Researcher: The target is a Sel1 repeat family protein from Hyphomicrobiales, and the binder is a nanobody.

Target sequence: MIRSATLPRPAVEKGTSAEMLFHLGMMYRLGREVERNYVTAHKWFNIAALKGSHEARRCRCEISREMTAPEIAEAQRQARDWISLH

Starting nanobody, numbered straight along the chain: QVQLQESGGGSVQAGGSLRLSCVASGSTSNILKMDWYRQAPGKQRELVAGIPYDGNTVYGDFVKGRFTISRDNAKNTVYLQMDSLKPEDTAVYYCAAPVLVSPRLTERYWGHGTQVTVSS

In silico complex, binder last:
Amino acid sequence: MIRSATLPRPAVEKGTSAEMLFHLGMMYRLGREVERNYVTAHKWFNIAALKGSHEARRCRCEISREMTAPEIAEAQRQARDWISLH
Amino acid sequence: QVQLQESGGGSVQAGGSLRLSCVASGSTSNILKMDWYRQAPGKQRELVAGIPYDGNTVYGDFVKGRFTISRDNAKNTVYLQMDSLKPEDTAVYYCAAPVLVSPRLTERYWGHGTQVTVSS
């Protein structure tokens, strides 16, 4: 079975879907436009990192140091739920 | 560039209802949130309701329970259903949206506003 890894991705530009999700995560991390929520921020950073955002991967690590293990587990669960629906 | 166009404003008696609409056009794929603000004469503009990209709606404390924000993604439109209107709700209502315009820059766009007048 070959993977379809040979299909080219669309030309990547600044402002990709991963970048949108990273900025959504930053909204929740900073409490801009929404109430601050590290669980929701971690969720969006995780999904953005899976889509190729290096900044989201870094920010996920940064906020994890300020989160409890149950909070991280919940953020991971929410990320998996979102991915399963999309 | 995003353009926002409000509609649905008007005059009603206290206790009445109105539904505002805001249609977004242009480069709408990078809209992080769509909001309703209002400004009464002599007062500062204040958040009424907002719906972020992920759908976790927010409301100003003073309007929670009477107003409902909703979104139709197929039409790039958000709505504000306003019930149980009071004279204190009289204001110009503005649609607003923070938009990611480059990888590190968010800009907030505003509509022209629609007047809501609630009489006793």

All structures and binding verdicts here come from computation; none is a laboratory measurement.

Researcher: The starting design is the first incumbent, meaning the best design so far. Take L100I, in the binder's CDR3. Tighter or looser binding?

Modeller: Neither, really: the variant is predicted to bind about as well, so the incumbent stays. The binder's Leu100 packs against the target's Glu19 and His23. Ile100 keeps both and adds Met20, though the modelled pose shifts a little. Leucine and isoleucine are similar in size and equally nonpolar, which probably explains the small effect.

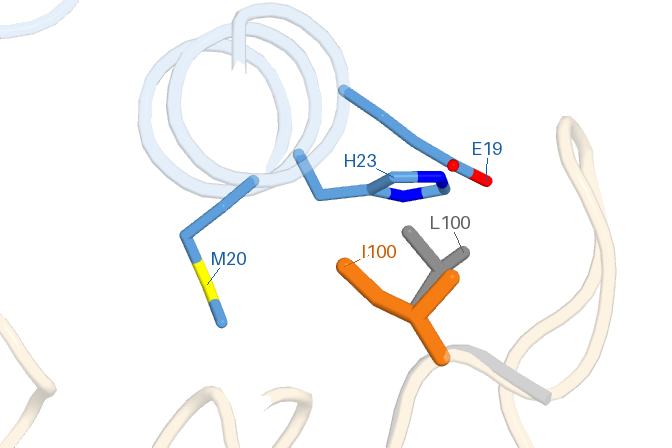
L100I in close-up, with the old side chain in gray, the new one in orange and target residues Glu19, Met20 and His23 in blue. Throughout, dashed lines are the polar contacts of just the one model drawn; the text counts only contacts that most of the models share.

Researcher: Next is Y53L, in CDR2, again on the starting design. Rate the mutation: helps, hurts, or neutral?

Modeller: Helps, by prediction, so Leu53 joins the incumbent. The binder's Tyr53 packs on the target's Met20 and Leu24. Leu53 keeps Leu24, gives up Met20, and gains Val12, both by packing and through a hydrogen bond between the two backbones. Elsewhere, the binder's Pro103 now packs on Glu19. A likely reason is that a purely nonpolar side chain suits these nonpolar neighbors better than one carrying a hydroxyl.

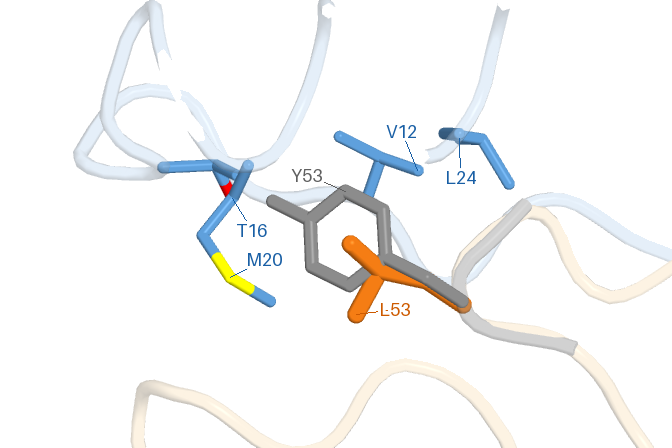
Y53L in close-up, with target residues Val12, Thr16, Met20 and Leu24.

Researcher: On the incumbent with Leu53, how does K33R in CDR1 compare?

Modeller: It probably underperforms the incumbent, and by a wide margin, so Lys33 stays. Lys33 packs on the target's Met27 and Glu33 and forms a salt bridge with Glu33. With Arg33 the model can't settle on a binding mode, so there are no new contacts to read. Charge can't be the explanation, since both side chains are positive. Arginine's larger head group may fit less well here, but that is only an inference.

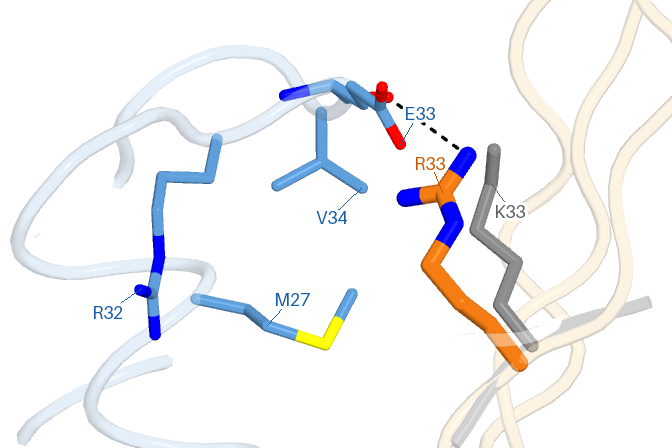
K33R in close-up, with target residues Met27, Arg32, Glu33 and Val34.

Researcher: Now two mutations together: P52M in CDR2 and L100H in CDR3. Is this variant something I'd regret ordering, binding-wise?

Modeller: Probably; predicted binding gets worse, and neither mutation is kept. Met52 actually reaches further than Pro52, touching the target's Met27 and Tyr28 as well as Val34. His100, however, keeps only His23, where Leu100 also packs on Glu19 and Met20. Pro103 loses its packing on Glu19 and its backbone hydrogen bond to His23, while Leu32 gains Met27. The losses gather in CDR3, which hints at His100, but the pair is tested together and the blame can't be assigned.

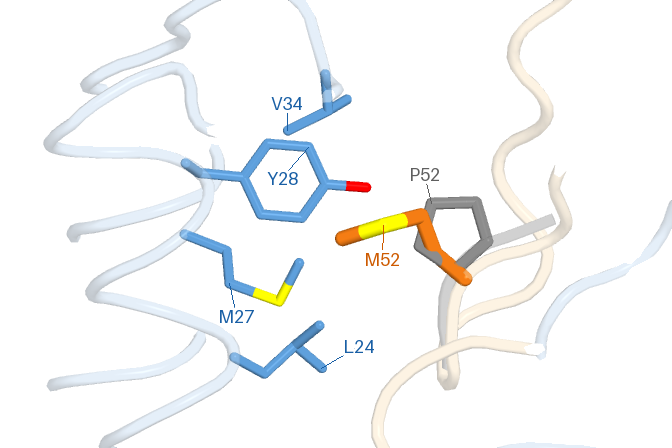
P52M from the double variant in close-up, with target residues Leu24, Met27, Tyr28 and Val34.

Researcher: N30R, in CDR1, on the same incumbent. Tighter or looser?

Modeller: Tighter, by prediction, so Arg30 is carried forward alongside Leu53. The binder's Asn30 makes only marginal contact with the target's Met20. Arg30 packs on Met20 and forms a salt bridge with Glu19. Leu32 also picks up Met27 and Leu53 picks up Met20, while Val58 loses Val34 and Pro103 loses Glu19. The new pairing of opposite charges is the likeliest source of the gain.

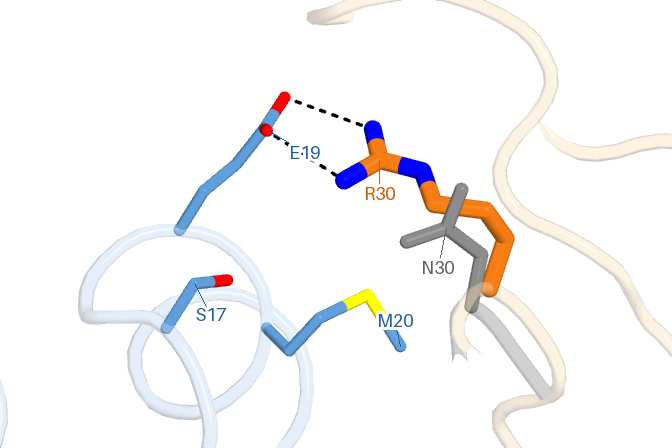
N30R in close-up, with target residues Ser17, Glu19 and Met20.

Researcher: With Arg30 and Leu53 both in the incumbent, rate L105S in CDR3: helps, hurts, or neutral?

Modeller: Neutral, by prediction, and the incumbent keeps Leu105. Neither Leu105 nor Ser105 makes a lasting contact with the target. That probably explains why even a switch from nonpolar to polar changes so little.

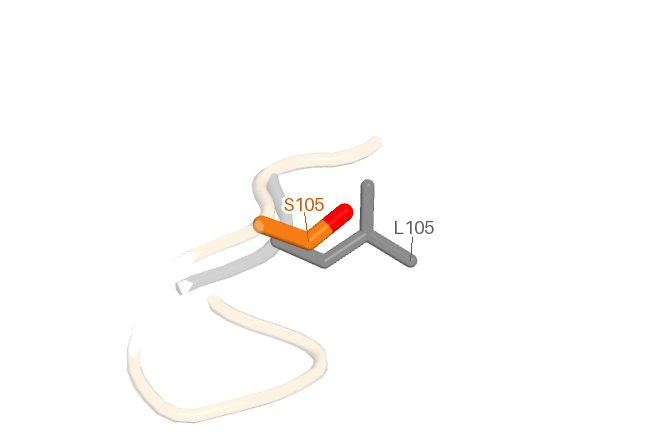
L105S in close-up, where no target residue lies near enough to be drawn.

Researcher: Another pair: M34T in CDR1 and N56L in CDR2. How does this variant compare with the incumbent?

Modeller: It probably underperforms, so both original residues stay. Position 34 has no steady contact with the target before or after. At position 56, Asn56 hydrogen-bonds to the target's Tyr28, whereas Leu56 only grazes Tyr28 and Thr40. Lys33 gains packing on Val34, evidently without making up the difference. Leucine's side chain can't form that hydrogen bond, a plausible cause, but M34T could contribute in ways the contacts don't show.

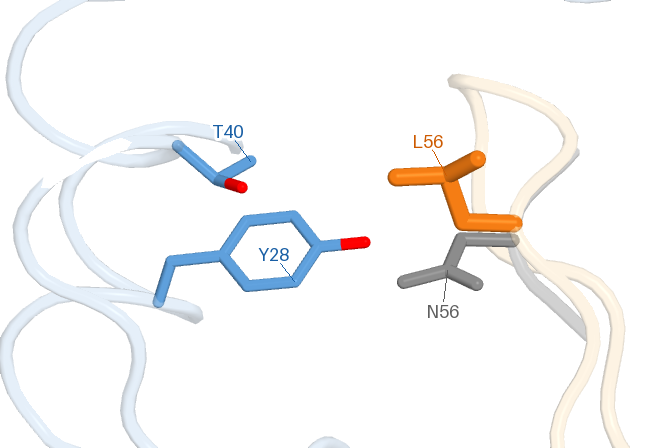
N56L from the double variant in close-up, with target residues Tyr28 and Thr40.

Researcher: Back to position 53, with L53V. Would I regret ordering it, binding-wise?

Modeller: Probably; binding is predicted to get worse, and Leu53 remains. The contact list alone wouldn't suggest it. Val53 keeps Leu24 and the backbone pairing with Val12, and adds Ala11, through both packing and a backbone hydrogen bond, and packing on Val12. The binder's Asn73 also gains contacts with Arg9 and Ala11. On the other side, Val53 loses Met20, and so does Arg30. Valine is shorter than leucine and may simply fill this spot less well.

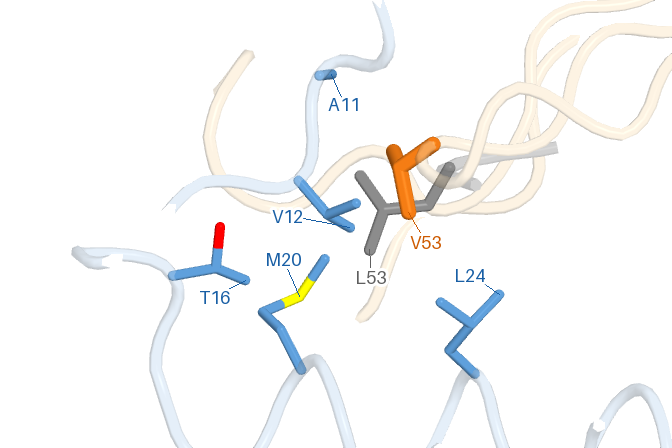
L53V in close-up, with target residues Ala11, Val12, Thr16, Met20 and Leu24.

Researcher: P52I, in CDR2, this time on its own. Tighter or looser?

Modeller: Neither, really; the prediction is about level, and Pro52 stays. Ile52 keeps the target's Val34 and adds Met27. Meanwhile Leu53 loses its backbone hydrogen bond with Val12 and its packing on Met20. Extra nonpolar contact at one position and losses next door may roughly cancel.

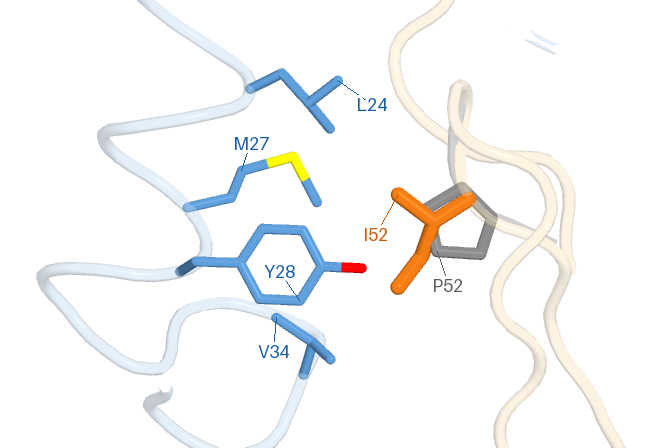
P52I in close-up, with target residues Leu24, Met27, Tyr28 and Val34.

Researcher: A pair again: R30Y in CDR1 with P52N in CDR2. Helps, hurts, or neutral?

Modeller: Hurts, and badly, according to the prediction; neither mutation is adopted. Tyr30 packs on the target's Met20 and Leu21 but gives up Arg30's salt bridge with Glu19. Asn52 packs on Tyr28 instead of Val34. The whole binding pose is different as well. Losing the charge pairing could matter, but this variant can't separate the two mutations.

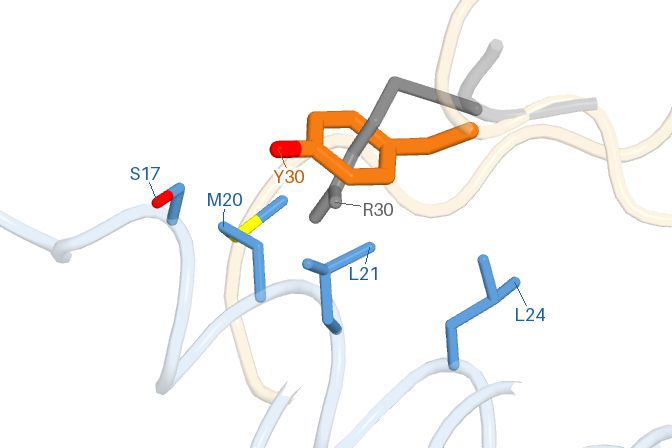
R30Y from the double variant in close-up, with target residues Ser17, Met20, Leu21 and Leu24.

Researcher: Two mutations in CDR1, R30E and L32F. How do they compare with the incumbent?

Modeller: The variant probably underperforms by a wide margin, so Arg30 and Leu32 stay. In the incumbent, Arg30 pairs with the target's Glu19 and packs on Met20, while Leu32 packs on Met20, His23 and Met27. The variant yields no binding mode the model trusts. Glu30 would bring a negative charge toward the negative Glu19, a likely problem, though L32F may share the blame.

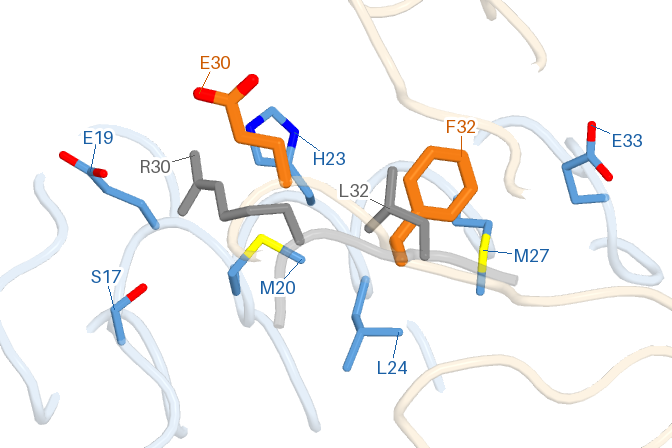
L32F and R30E in close-up, with target residues Ser17, Glu19, Met20, His23, Leu24, Met27 and Glu33.

Researcher: L100K, a single mutation in CDR3. Would I regret ordering this one?

Modeller: Probably; predicted binding gets much worse, and Leu100 is retained. Leu100 packs on the target's Glu19, Met20 and His23. With Lys100, the model finds no dependable pose. The position tolerates isoleucine, so the likely trouble is replacing a nonpolar side chain with a charged one, even with Glu19 nearby.

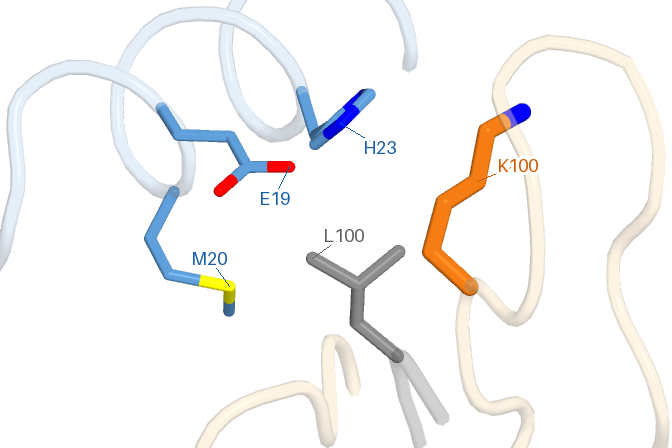
L100K in close-up, with target residues Glu19, Met20 and His23.

Researcher: R30Y now comes without P52N. Tighter or looser?

Modeller: Looser, by a large predicted margin, so Arg30 stays. Tyr30 loses the salt bridge with the target's Glu19 and only just touches Met20. Tyrosine has no positive charge to offer, which probably accounts for much of the drop. R30Y is therefore enough to do serious damage by itself; what P52N does alone remains unknown.

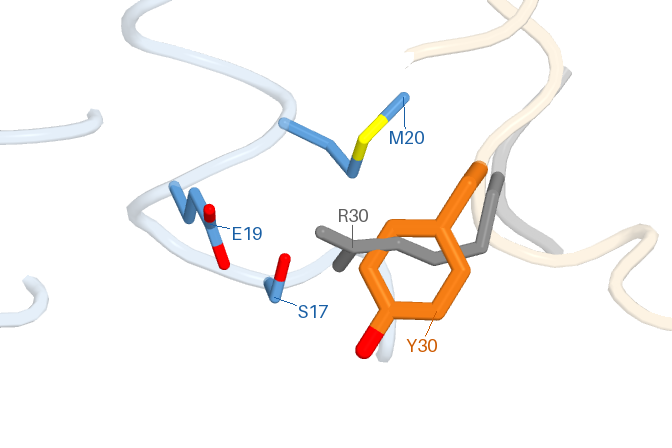
R30Y as a single mutation in close-up, with target residues Ser17, Glu19 and Met20.

Researcher: D54M in CDR2 together with L100Q in CDR3. Rate the pair: helps, hurts, or neutral?

Modeller: Hurts, badly, by prediction; the incumbent is unchanged. Asp54 hydrogen-bonds to the target's Tyr28 and Trp44 and packs on both, as well as on Leu24. Leu100 supplies nonpolar packing on Glu19, Met20 and His23. The variant gives no reliable pose. Met54 can't replace the hydrogen bonds of Asp54's side chain, and Gln100 is more polar than leucine, so either mutation could be responsible.

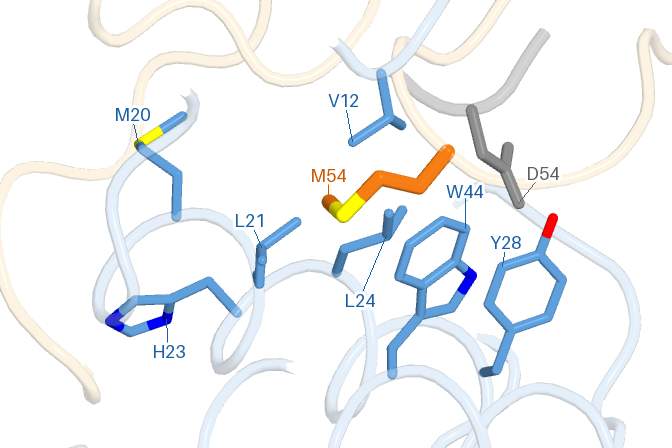
D54M from the double variant in close-up, with target residues Val12, Met20, Leu21, His23, Leu24, Tyr28 and Trp44.

Researcher: P98L and S102G, both in CDR3. How does this pair compare with the incumbent?

Modeller: It probably outperforms it, so Leu98 and Gly102 join Arg30 and Leu53. The contacts don't explain why. Leu98 packs on the target's Glu33 just as Pro98 does, and Gly102 merely brushes Glu19, where Ser102 has no steady contact. Arg30 even loses its packing on Met20, and Leu53 its backbone hydrogen bond with Val12. The credit belongs to the pair, not to either mutation.

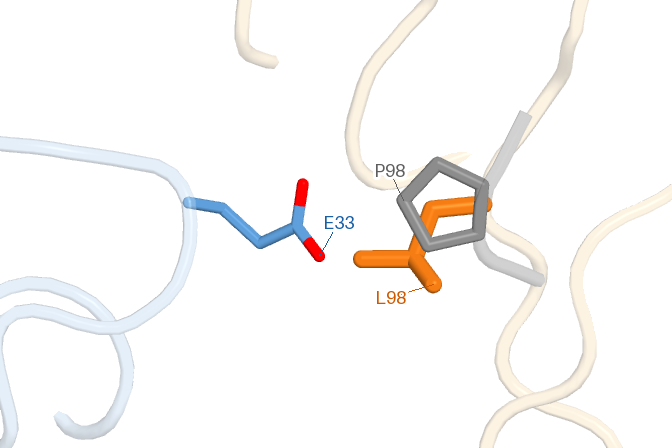
P98L from the double variant in close-up, with target residue Glu33.

Researcher: On that four-mutation incumbent, consider R104Y in CDR3. Is it something I'd regret ordering?

Modeller: Not really; predicted binding is unchanged, and the incumbent keeps Arg104. Arg104 forms a salt bridge with the target's Glu55. Tyr104 hydrogen-bonds to Glu55 instead and packs on Phe22. The new polar and aromatic contacts may offset the lost charge pairing.

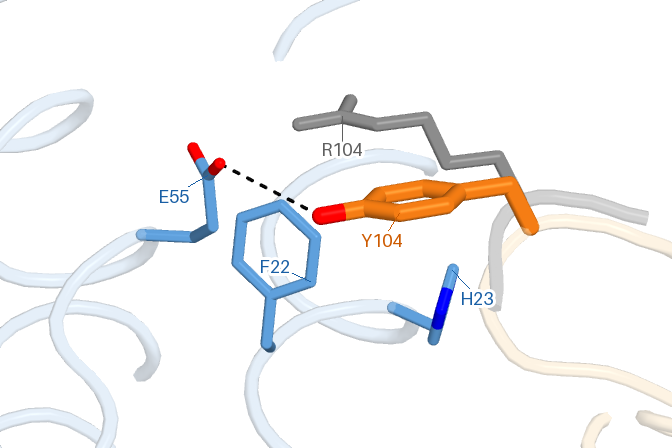
R104Y in close-up, with target residues Phe22, His23 and Glu55.

Researcher: Which design comes out on top overall?

Modeller: The one carrying N30R, Y53L, P98L and S102G. It is predicted to bind far better than the starting design, with a confidently modelled interface.

Final nanobody: QVQLQESGGGSVQAGGSLRLSCVASGSTSRILKMDWYRQAPGKQRELVAGIPLDGNTVYGDFVKGRFTISRDNAKNTVYLQMDSLKPEDTAVYYCAALVLVGPRLTERYWGHGTQVTVSS

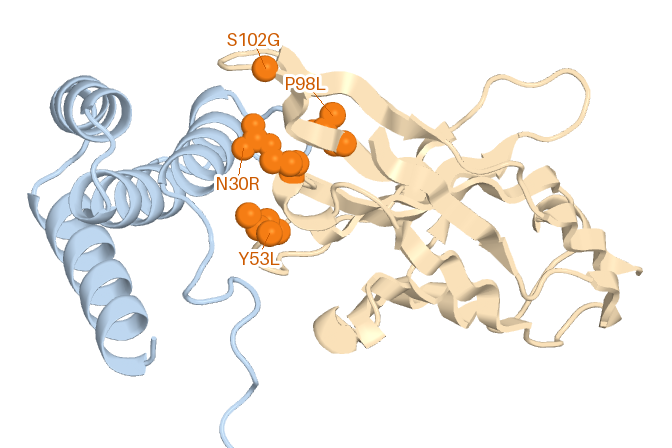
The whole final complex, with the target in pale blue, the binder in pale orange and the side chains that differ from the start as orange spheres.

Researcher: So what does this target want from a binder?

Modeller: The predictions favor nonpolar side chains over the target's Met20, His23 and Leu24, with charged or polar groups placed to meet particular partners around them. At position 53, leucine does better than tyrosine or valine. At 100, leucine and isoleucine are equivalent and lysine is very poor; histidine and glutamine appear only in losing pairs. Leu32 also packs on this patch, but its one replacement, phenylalanine, is tested only beside R30E.

For the target's acidic residues, position 30 favors arginine, facing Glu19, over asparagine or tyrosine. Glutamate there looks unwise, though that test is also a pair. Position 33 wants lysine specifically, facing Glu33; arginine's failure shows that matching charge isn't enough. Arg108 also pairs with Glu33 but is never varied. At 104, facing Glu55, arginine and tyrosine both serve.

In CDR2, Asp54 and Asn56 hydrogen-bond to Tyr28, and Asp54 also to Trp44. Keeping them polar is the cautious choice, since both nonpolar replacements lose, but only in pairs. Position 52, near Val34, accepts proline or isoleucine, while methionine and asparagine remain unresolved. Leu98 with Gly102 is worth keeping as a pair, without a clear reason. Position 105, away from the target, tolerates a polar swap.

What the predictions most clearly say to avoid is losing the positive charge at 30, putting lysine at 100, or assuming that a similar residue, or a longer contact list, means better binding.